Nanobody mutations against a DUF3060 domain protein

The target is a DUF3060 domain-containing protein from Mycolicibacterium, possibly just one domain of it. The binder is a nanobody of 114 residues. All structures and binding effects here are computed, not measured.

Target sequence: MAAAGVIALPLALTVGMPGAAAKNGDTHVTGQGIEQTLDCNNSTLFVNGTDIHVNALGTCWAVTVQGSSNVVVADNVINDITVYGYDQTVFYKNGDPLLVDRGRELQMTNQIARVPA

Starting nanobody: DVQLQESGGGLVQAGGSLRLSCAASGSIDRFPVIGWWRQAPGKEREFVARILINGGTYLADSVKGRFTISIDSAENTLALQMNRLKPEDTAVYYCFAILDSSYWGQGTQVTVSS

Predicted starting complex, target first:
Amino acid sequence: MAAAGVIALPLALTVGMPGAAAKNGDTHVTGQGIEQTLDCNNSTLFVNGTDIHVNALGTCWAVTVQGSSNVVVADNVINDITVYGYDQTVFYKNGDPLLVDRGRELQMTNQIARVPA
Amino acid sequence: DVQLQESGGGLVQAGGSLRLSCAASGSIDRFPVIGWWRQAPGKEREFVARILINGGTYLADSVKGRFTISIDSAENTLALQMNRLKPEDTAVYYCFAILDSSYWGQGTQVTVSS
């Protein structure tokens, strides 16, 4: 009786697959010297590398930046902005996310700031 | 409707200098990020330098100590002063800005002869 709604019983698909939140999932930009404009589409944006510049349009659920000298300019961030490493910059235009700078206590120079829309 | 227009490129001997300028429609001070990228033949585009809306500047390691980036608010331009140029600096240089979108100029050719 595959009734009903049970779609998902081969939920085994959960392993390595999009869970409910994964529809909005994760967006990754990884590398060196990349410029990219993207629609966050309610995903979590992960930026990993050096000299990456991301223009994140739409709404990001969250933004996480690792490495050095990366810049993210986000339209709207909902949950949190978390930065690791040094010389990282995350600007956001809208939202009220929790701001977490993991480099601050290690004397690293990062900045997370609201900027005009 | 941001428009960016570079000028100042040209041919120069190794060891020489050039100053690039980028004119922007509207106030140059409004951009969260404004700066320069370059692309040499057969290579991917390479970051050169940027200024952030809060005034912070950053130059790529390959040009530190030789290039300087600045904004001239009176002329409403972004500038890149390039000193001690090397053949490796030969590229098309693009003005770049982030606002409601990412914007690029058309580029200006810099050629450094040995």

Numbering is sequential along each chain, not by an antibody scheme. The target site spans several strands and adjoining loops, with hydrophobic V71, V73 and F91 alongside polar E35, T37, D51, H53 and N55. The nanobody meets it with its three binding loops (CDR1, CDR2 and CDR3) and part of its framework. Each mutant is made from, and compared with, the incumbent: the best design so far.

1. Q: Do I to T at position 53 (CDR2), L to F at 99 and D to A at 100 (both CDR3) improve recognition of the target? A: No, predicted recognition worsens greatly. In the incumbent, binder I53 rests on target F91, the L99 backbone hydrogen-bonds to target K93, and D100 only grazes the surface. The mutant cannot be placed reliably, and no single mutation can be blamed.

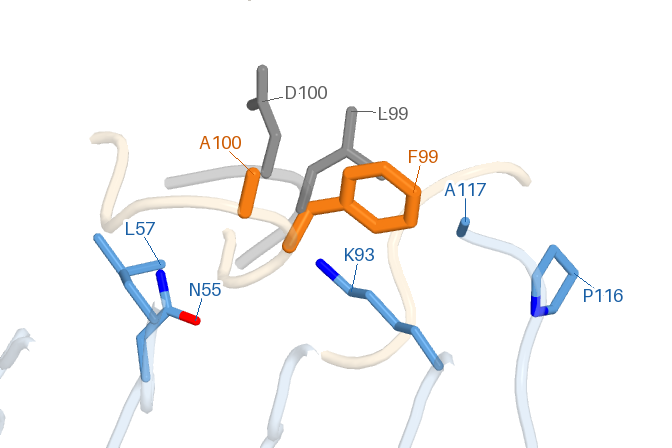
D to A at 100 and L to F at 99, overlaid on the earlier pose near target N55, L57 and K93, with old side chains gray, new ones orange and target residues blue. Dashes in these pictures mark polar contacts in a single prediction; the text follows the consensus of the predictions, so the two can differ.

2. Q: Is L to D at position 99, alone, positive, negative or null for affinity? A: Strongly negative, by prediction. An acid near target K93 might look attractive, but the existing bond uses the binder's backbone and needs no charged side chain. No dependable pose emerges, and the contacts do not explain why.

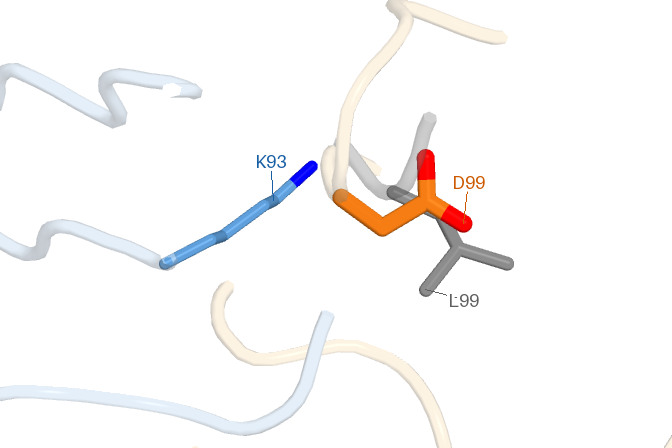
L to D at 99, overlaid on the earlier pose beside target K93.

3. Q: Claim: I to R at position 98, in CDR3, makes a better binder. Agree or disagree? A: Disagree; it is predicted to bind far worse. Binder I98 lies against target N55 and V73, whereas the mutant has no trustworthy placement. A large charged group probably suits this partly hydrophobic spot poorly.

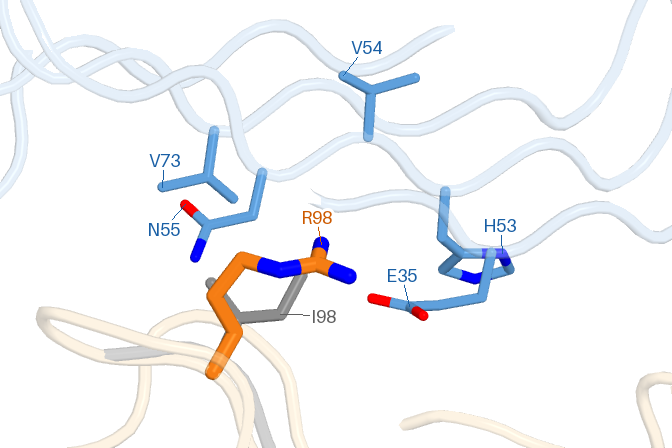
I to R at 98, overlaid on the earlier pose near target H53, N55 and V73.

4. Q: Does S to P at position 102, in CDR3, improve recognition? A: No, modelled recognition falls sharply. Binder S102 hydrogen-bonds to target E35 and T37. Proline has neither a hydroxyl nor a backbone NH, and it constrains the chain; any of these could explain why the complex becomes uncertain.

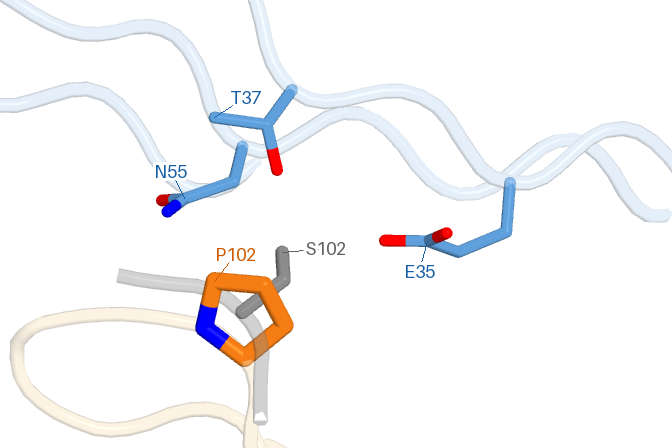
S to P at 102, with target E35, T37 and N55.

5. Q: How do I to G at position 98, L to V at 99 and D to Y at 100 rate for affinity? A: Strongly negative, most likely, as no convincing complex is predicted. Glycine removes the side chain that touches target N55 and V73, a plausible cost, but its two CDR3 neighbours change too.

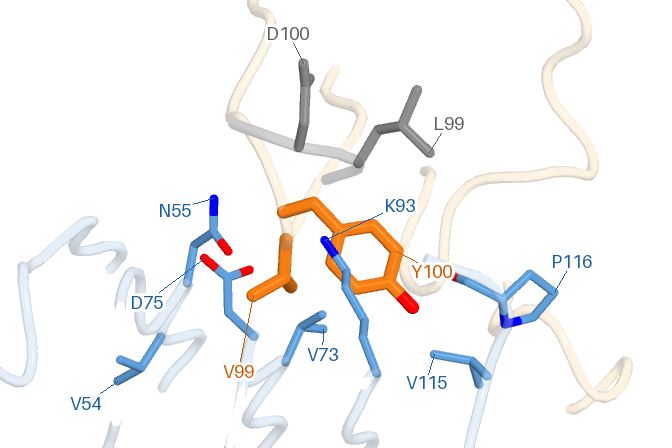
L to V at 99 and D to Y at 100, overlaid on the earlier pose near target N55, V73 and K93.

6. Q: Claim: P to Y at position 32, in CDR1, beats the incumbent. Agree or disagree? A: Agree, it is predicted to bind better. Proline touches only target V73. Tyrosine keeps that contact, reaches target K93 and V115, and hydrogen-bonds to the backbone of P116. A broad ring with a polar tip seems well suited to nonpolar surface bordered by exposed backbone. This mutant becomes the incumbent.

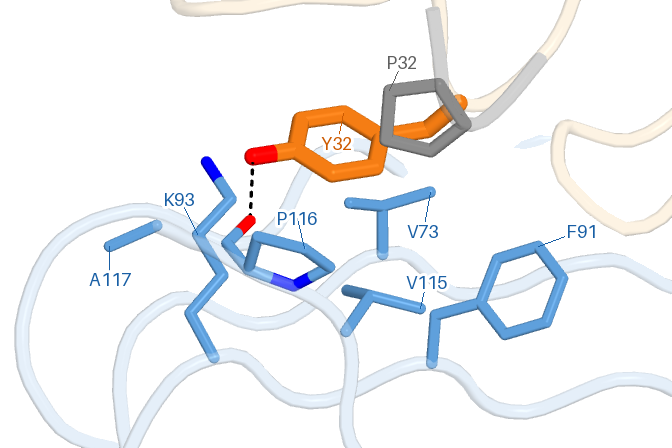
P to Y at 32, with target V73, K93, V115 and P116.

7. Q: Do Y to K at position 32, L to M at 99 and D to K at 100 improve recognition? A: No, it is expected to worsen greatly, and the pose is unresolved. Binder L99 and D100 only brush the target in the incumbent, so losing the Y32 ring is a natural suspect. Added positive charge near target K93 may also hurt.

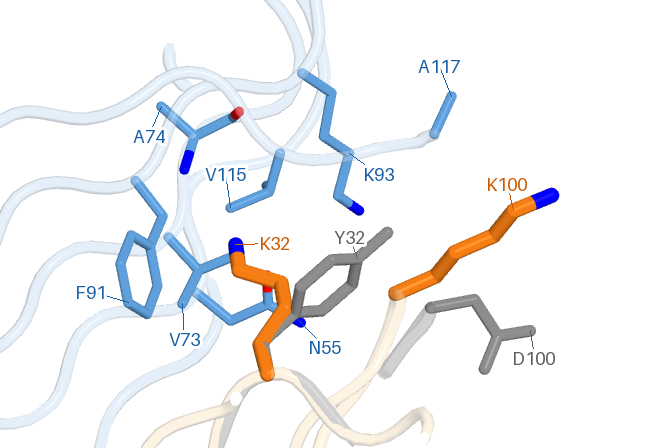
Y to K at 32 and D to K at 100, overlaid on the earlier pose near target N55, V73 and K93.

8. Q: Is N to S at position 54, in CDR2, positive, negative or null for affinity? A: Negative, the model suggests. Serine keeps the hydrogen bond to target Q111, and binder R45 gains a salt bridge to target E35. However, binder R50 loses its hydrogen bonds to target H53 and the S69 backbone, and its contact with V71. The cost seems to arise away from the mutation.

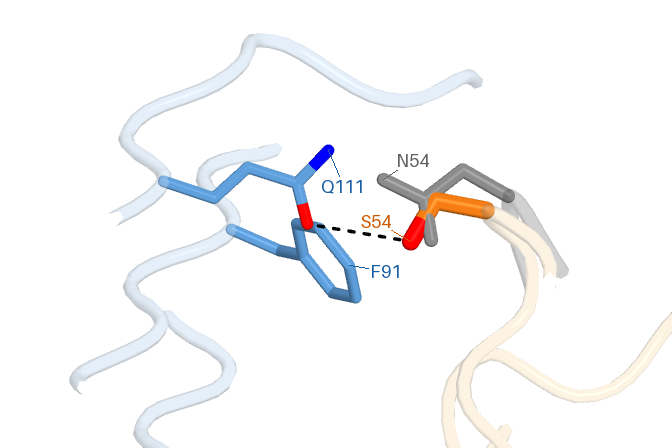
N to S at 54, with target F91 and Q111.

9. Q: Claim: G to L at position 56 (CDR2), I to M at 98 and L to A at 99 make a better binder. Agree or disagree? A: Agree, predicted binding improves. Binder M98 retains target N55 and V73 and adds H53 and V54, while the binder's S101 backbone gains a hydrogen bond to N55. L56 and A99 make only glancing contact. Flexible methionine may fit the strands more closely, but the credit belongs to the set, which is carried forward.

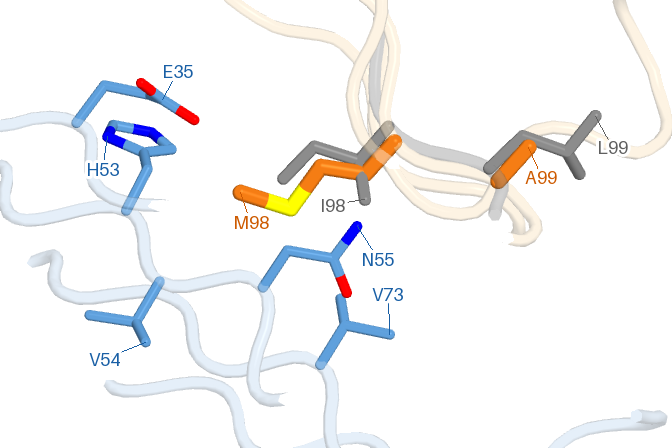
I to M at 98 and L to A at 99, with target H53, V54, N55 and V73.

10. Q: Do L to I at position 52 (CDR2), A to V at 99 and S to A at 102 improve recognition? A: No, computed recognition is far worse, with no reliable pose. Binder L52 covers target V71, T89 and F91, and S102 now hydrogen-bonds to target T37 and N55. Altered branching at 52 or the missing hydroxyl at 102 could matter, as could the valine.

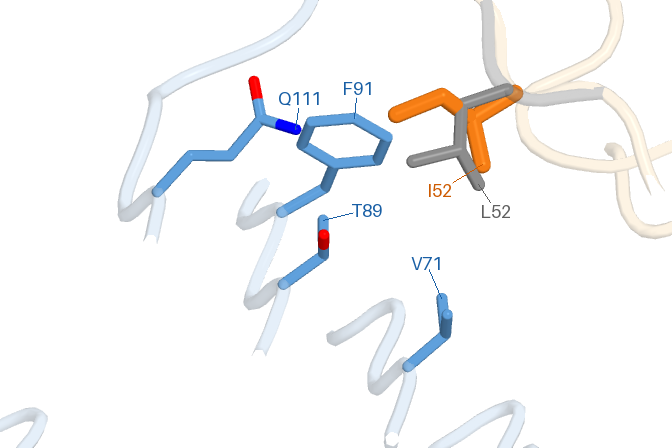
L to I at 52, overlaid on the earlier pose near target V71, T89 and F91.

11. Q: How does Y to L at position 32 rate for affinity? A: Strongly negative, by prediction. Leucine touches target V73, F91 and V115 but gives up K93 and the hydrogen bond to P116. Binder L52 also loses target V71. Hydrophobicity alone appears insufficient without tyrosine's reach and hydroxyl.

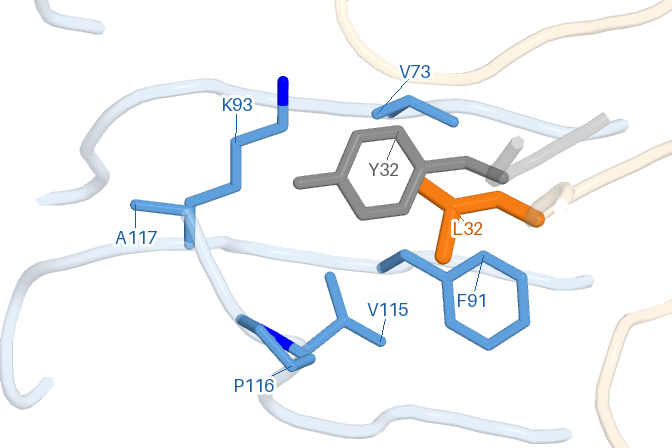
Y to L at 32, with target V73, F91, V115 and P116.

12. Q: Claim: Y to W at position 32, L to P at 52 and Y to N at 58 (CDR2) beat the incumbent. Agree or disagree? A: Disagree; modelled binding is much worse and the placement doubtful. All three original residues contact the target, with binder Y58 hydrogen-bonding to target D51 and S69. Proline may distort CDR2 and asparagine may be too short, so tryptophan cannot be judged separately.

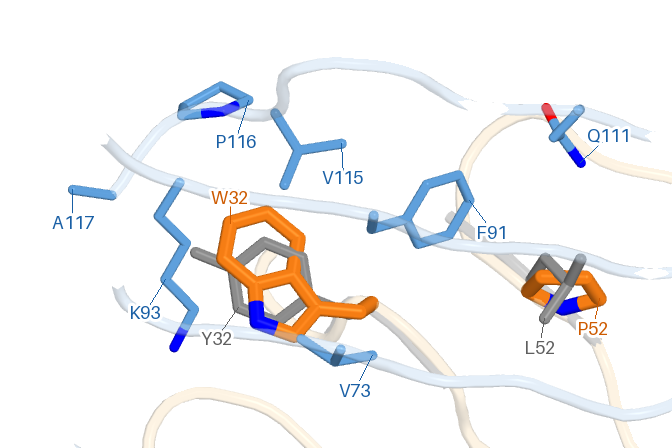
Y to W at 32 and L to P at 52, overlaid on the earlier pose near target V73, F91 and V115.

13. Q: Do I to M at position 34 (CDR1), I to L at 53 and M to I at 98 improve recognition? A: No, predicted recognition worsens. Binder position 34 makes no lasting contact either way, and L53 keeps target F91 while adding V115. Restoring I98 gives up target H53 and V54, and the binder's S101 bond to target N55 disappears. This fits a useful role for methionine at 98 without isolating it.

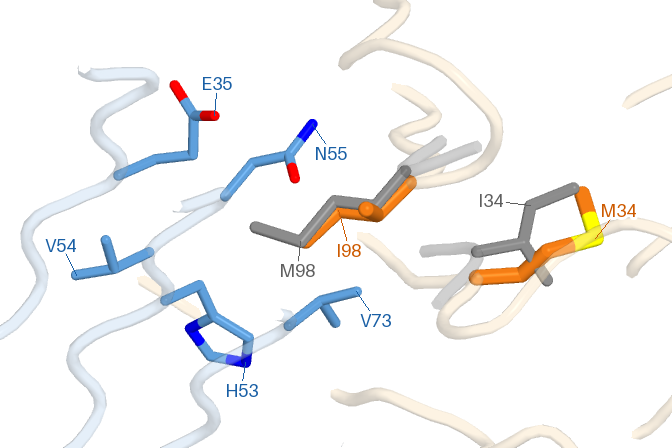
M to I at 98 and I to M at 34, with target H53, V54, N55 and V73.

14. Q: Are Y to I at position 32, R to G at 50 (CDR2) and L to V at 56 positive, negative or null for affinity? A: Strongly negative in the model, which finds no credible pose. The mutant lacks both the tyrosine that bonds to target P116 and the arginine that bonds to target H53. Either loss probably outweighs the change at 56, which only skims target Q111.

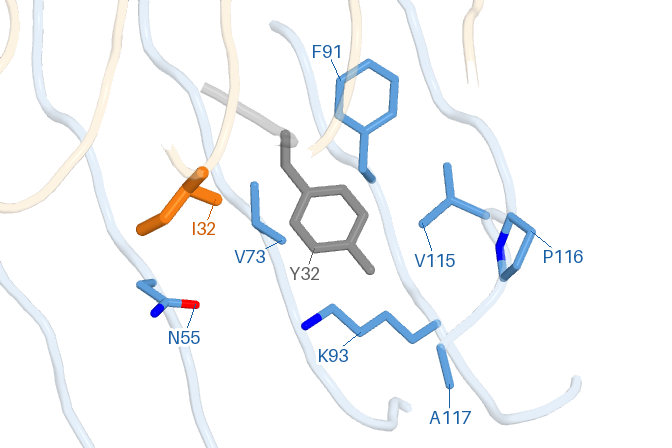
Y to I at 32, with target V73, K93, V115 and P116.

15. Q: Claim: R to H at position 50 makes a better binder. Agree or disagree? A: Disagree; it is expected to bind far worse. Histidine still hydrogen-bonds to and touches target H53, but no longer reaches V71, and binder Y58 loses its bond to target D51. Arginine's length or charge may help organize this part of the interface.

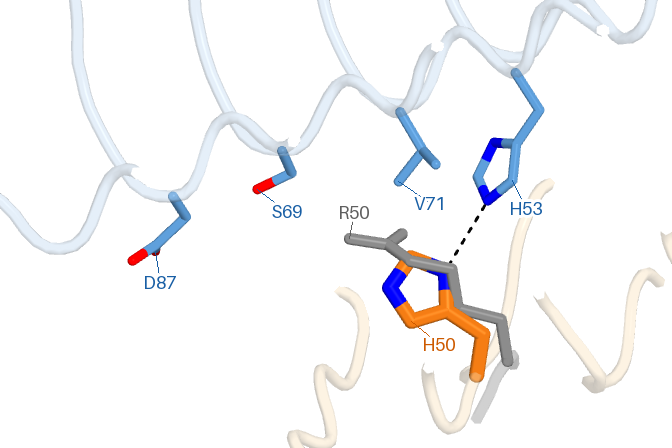
R to H at 50, with target H53, S69 and V71.

16. Q: Does I to V at position 53 improve recognition? A: No, computed recognition declines. Valine still touches target F91, though being one carbon smaller it may cover the ring less well. Binder S102 also loses its bond to target N55, a distant change that the local contacts do not explain.

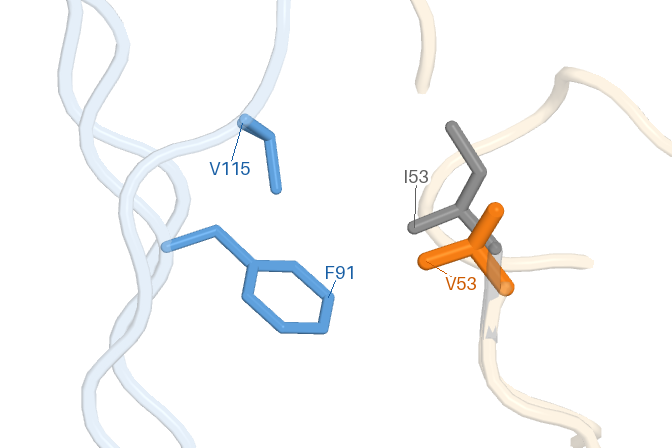
I to V at 53, with target F91 and V115.

17. Q: How do V to M at position 33 (CDR1), I to F at 53 and S to L at 102 rate for affinity? A: Strongly negative, as predicted. Binder M33 makes firmer contact with target H53 and V71, F53 keeps target F91, and R45 gains a salt bridge to target E35. But L102 cannot hydrogen-bond to target T37 or N55, and binder F96, M98 and S101 all lose contacts. A loosened CDR3 may outweigh the gains.

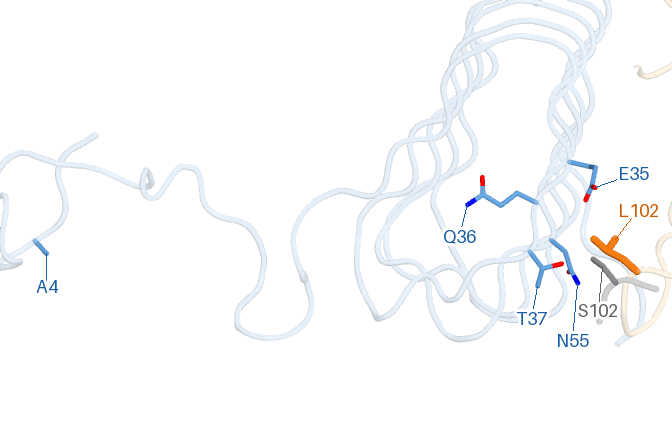
S to L at 102, with target E35, T37 and N55.

18. Q: Claim: Y to R at position 58 beats the incumbent. Agree or disagree? A: Agree, it is predicted to bind better. Arginine trades tyrosine's hydrogen bonds to target D51 and S69 for a salt bridge with D51, while still touching S69. Binder framework residues W37 and F47 gain hydrogen bonds to the target's G33 backbone, although W37 and R50 shed some packing. Charge pairing plausibly drives the gain, and this mutant becomes the incumbent.

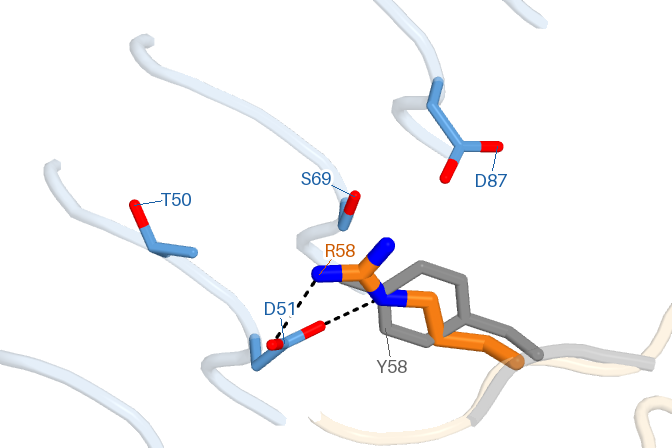
Y to R at 58, with target D51 and S69.

19. Q: Does I to N at position 53 improve recognition? A: No, modelled recognition drops steeply. Asparagine still touches target F91, but a polar amide is probably a poor partner for that ring. Elsewhere some packing is gained, but binder Y32 loses target K93, and W37 and R50 lose their hydrogen bonds to target G33 and H53.

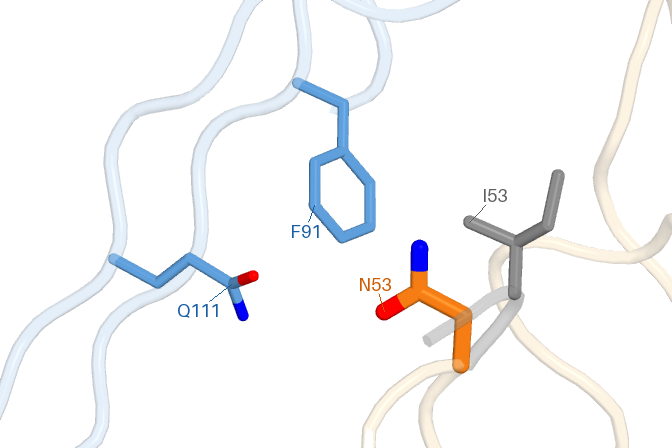
I to N at 53, with target F91 and Q111.

The overall best is mutant 18, which differs from the start by Y32, L56, R58, M98 and A99. Its interface is modelled with confidence, and it is predicted to bind far better than the starting nanobody.

Final sequence: DVQLQESGGGLVQAGGSLRLSCAASGSIDRFYVIGWWRQAPGKEREFVARILINGLTRLADSVKGRFTISIDSAENTLALQMNRLKPEDTAVYYCFAMADSSYWGQGTQVTVSS

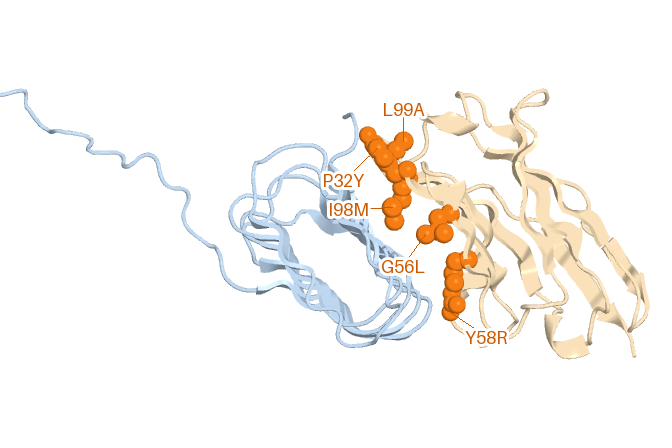
The final complex, with the target pale blue, the binder pale orange and side chains that differ from the start as orange spheres.

What does this target want? The predictions favor hydrophobic cover across its strands, flanked by well-placed polar bonds. On the binder, that means tyrosine at 32 to span target V73, K93 and V115 and bond to P116, with L52 and I53 over target F91. Methionine at 98 appears to suit target H53 through N55 and V73, though it is tested only alongside other mutations.

For the polar contacts, the predictions favor binder R50 at target H53, R58 at target D51, N54 at target Q111, and a small hydroxyl side chain at 102 for target T37 and N55. Binder W37, F47, F96 and W104 supply aromatic contact around target G33, E35 and H53, but are never varied.

The predictions argue against arginine at 98, aspartate at 99, proline at 102 and asparagine at 53. They also disfavor shortening the side chains at 32, 50, 53 and 54, even when a familiar contact survives.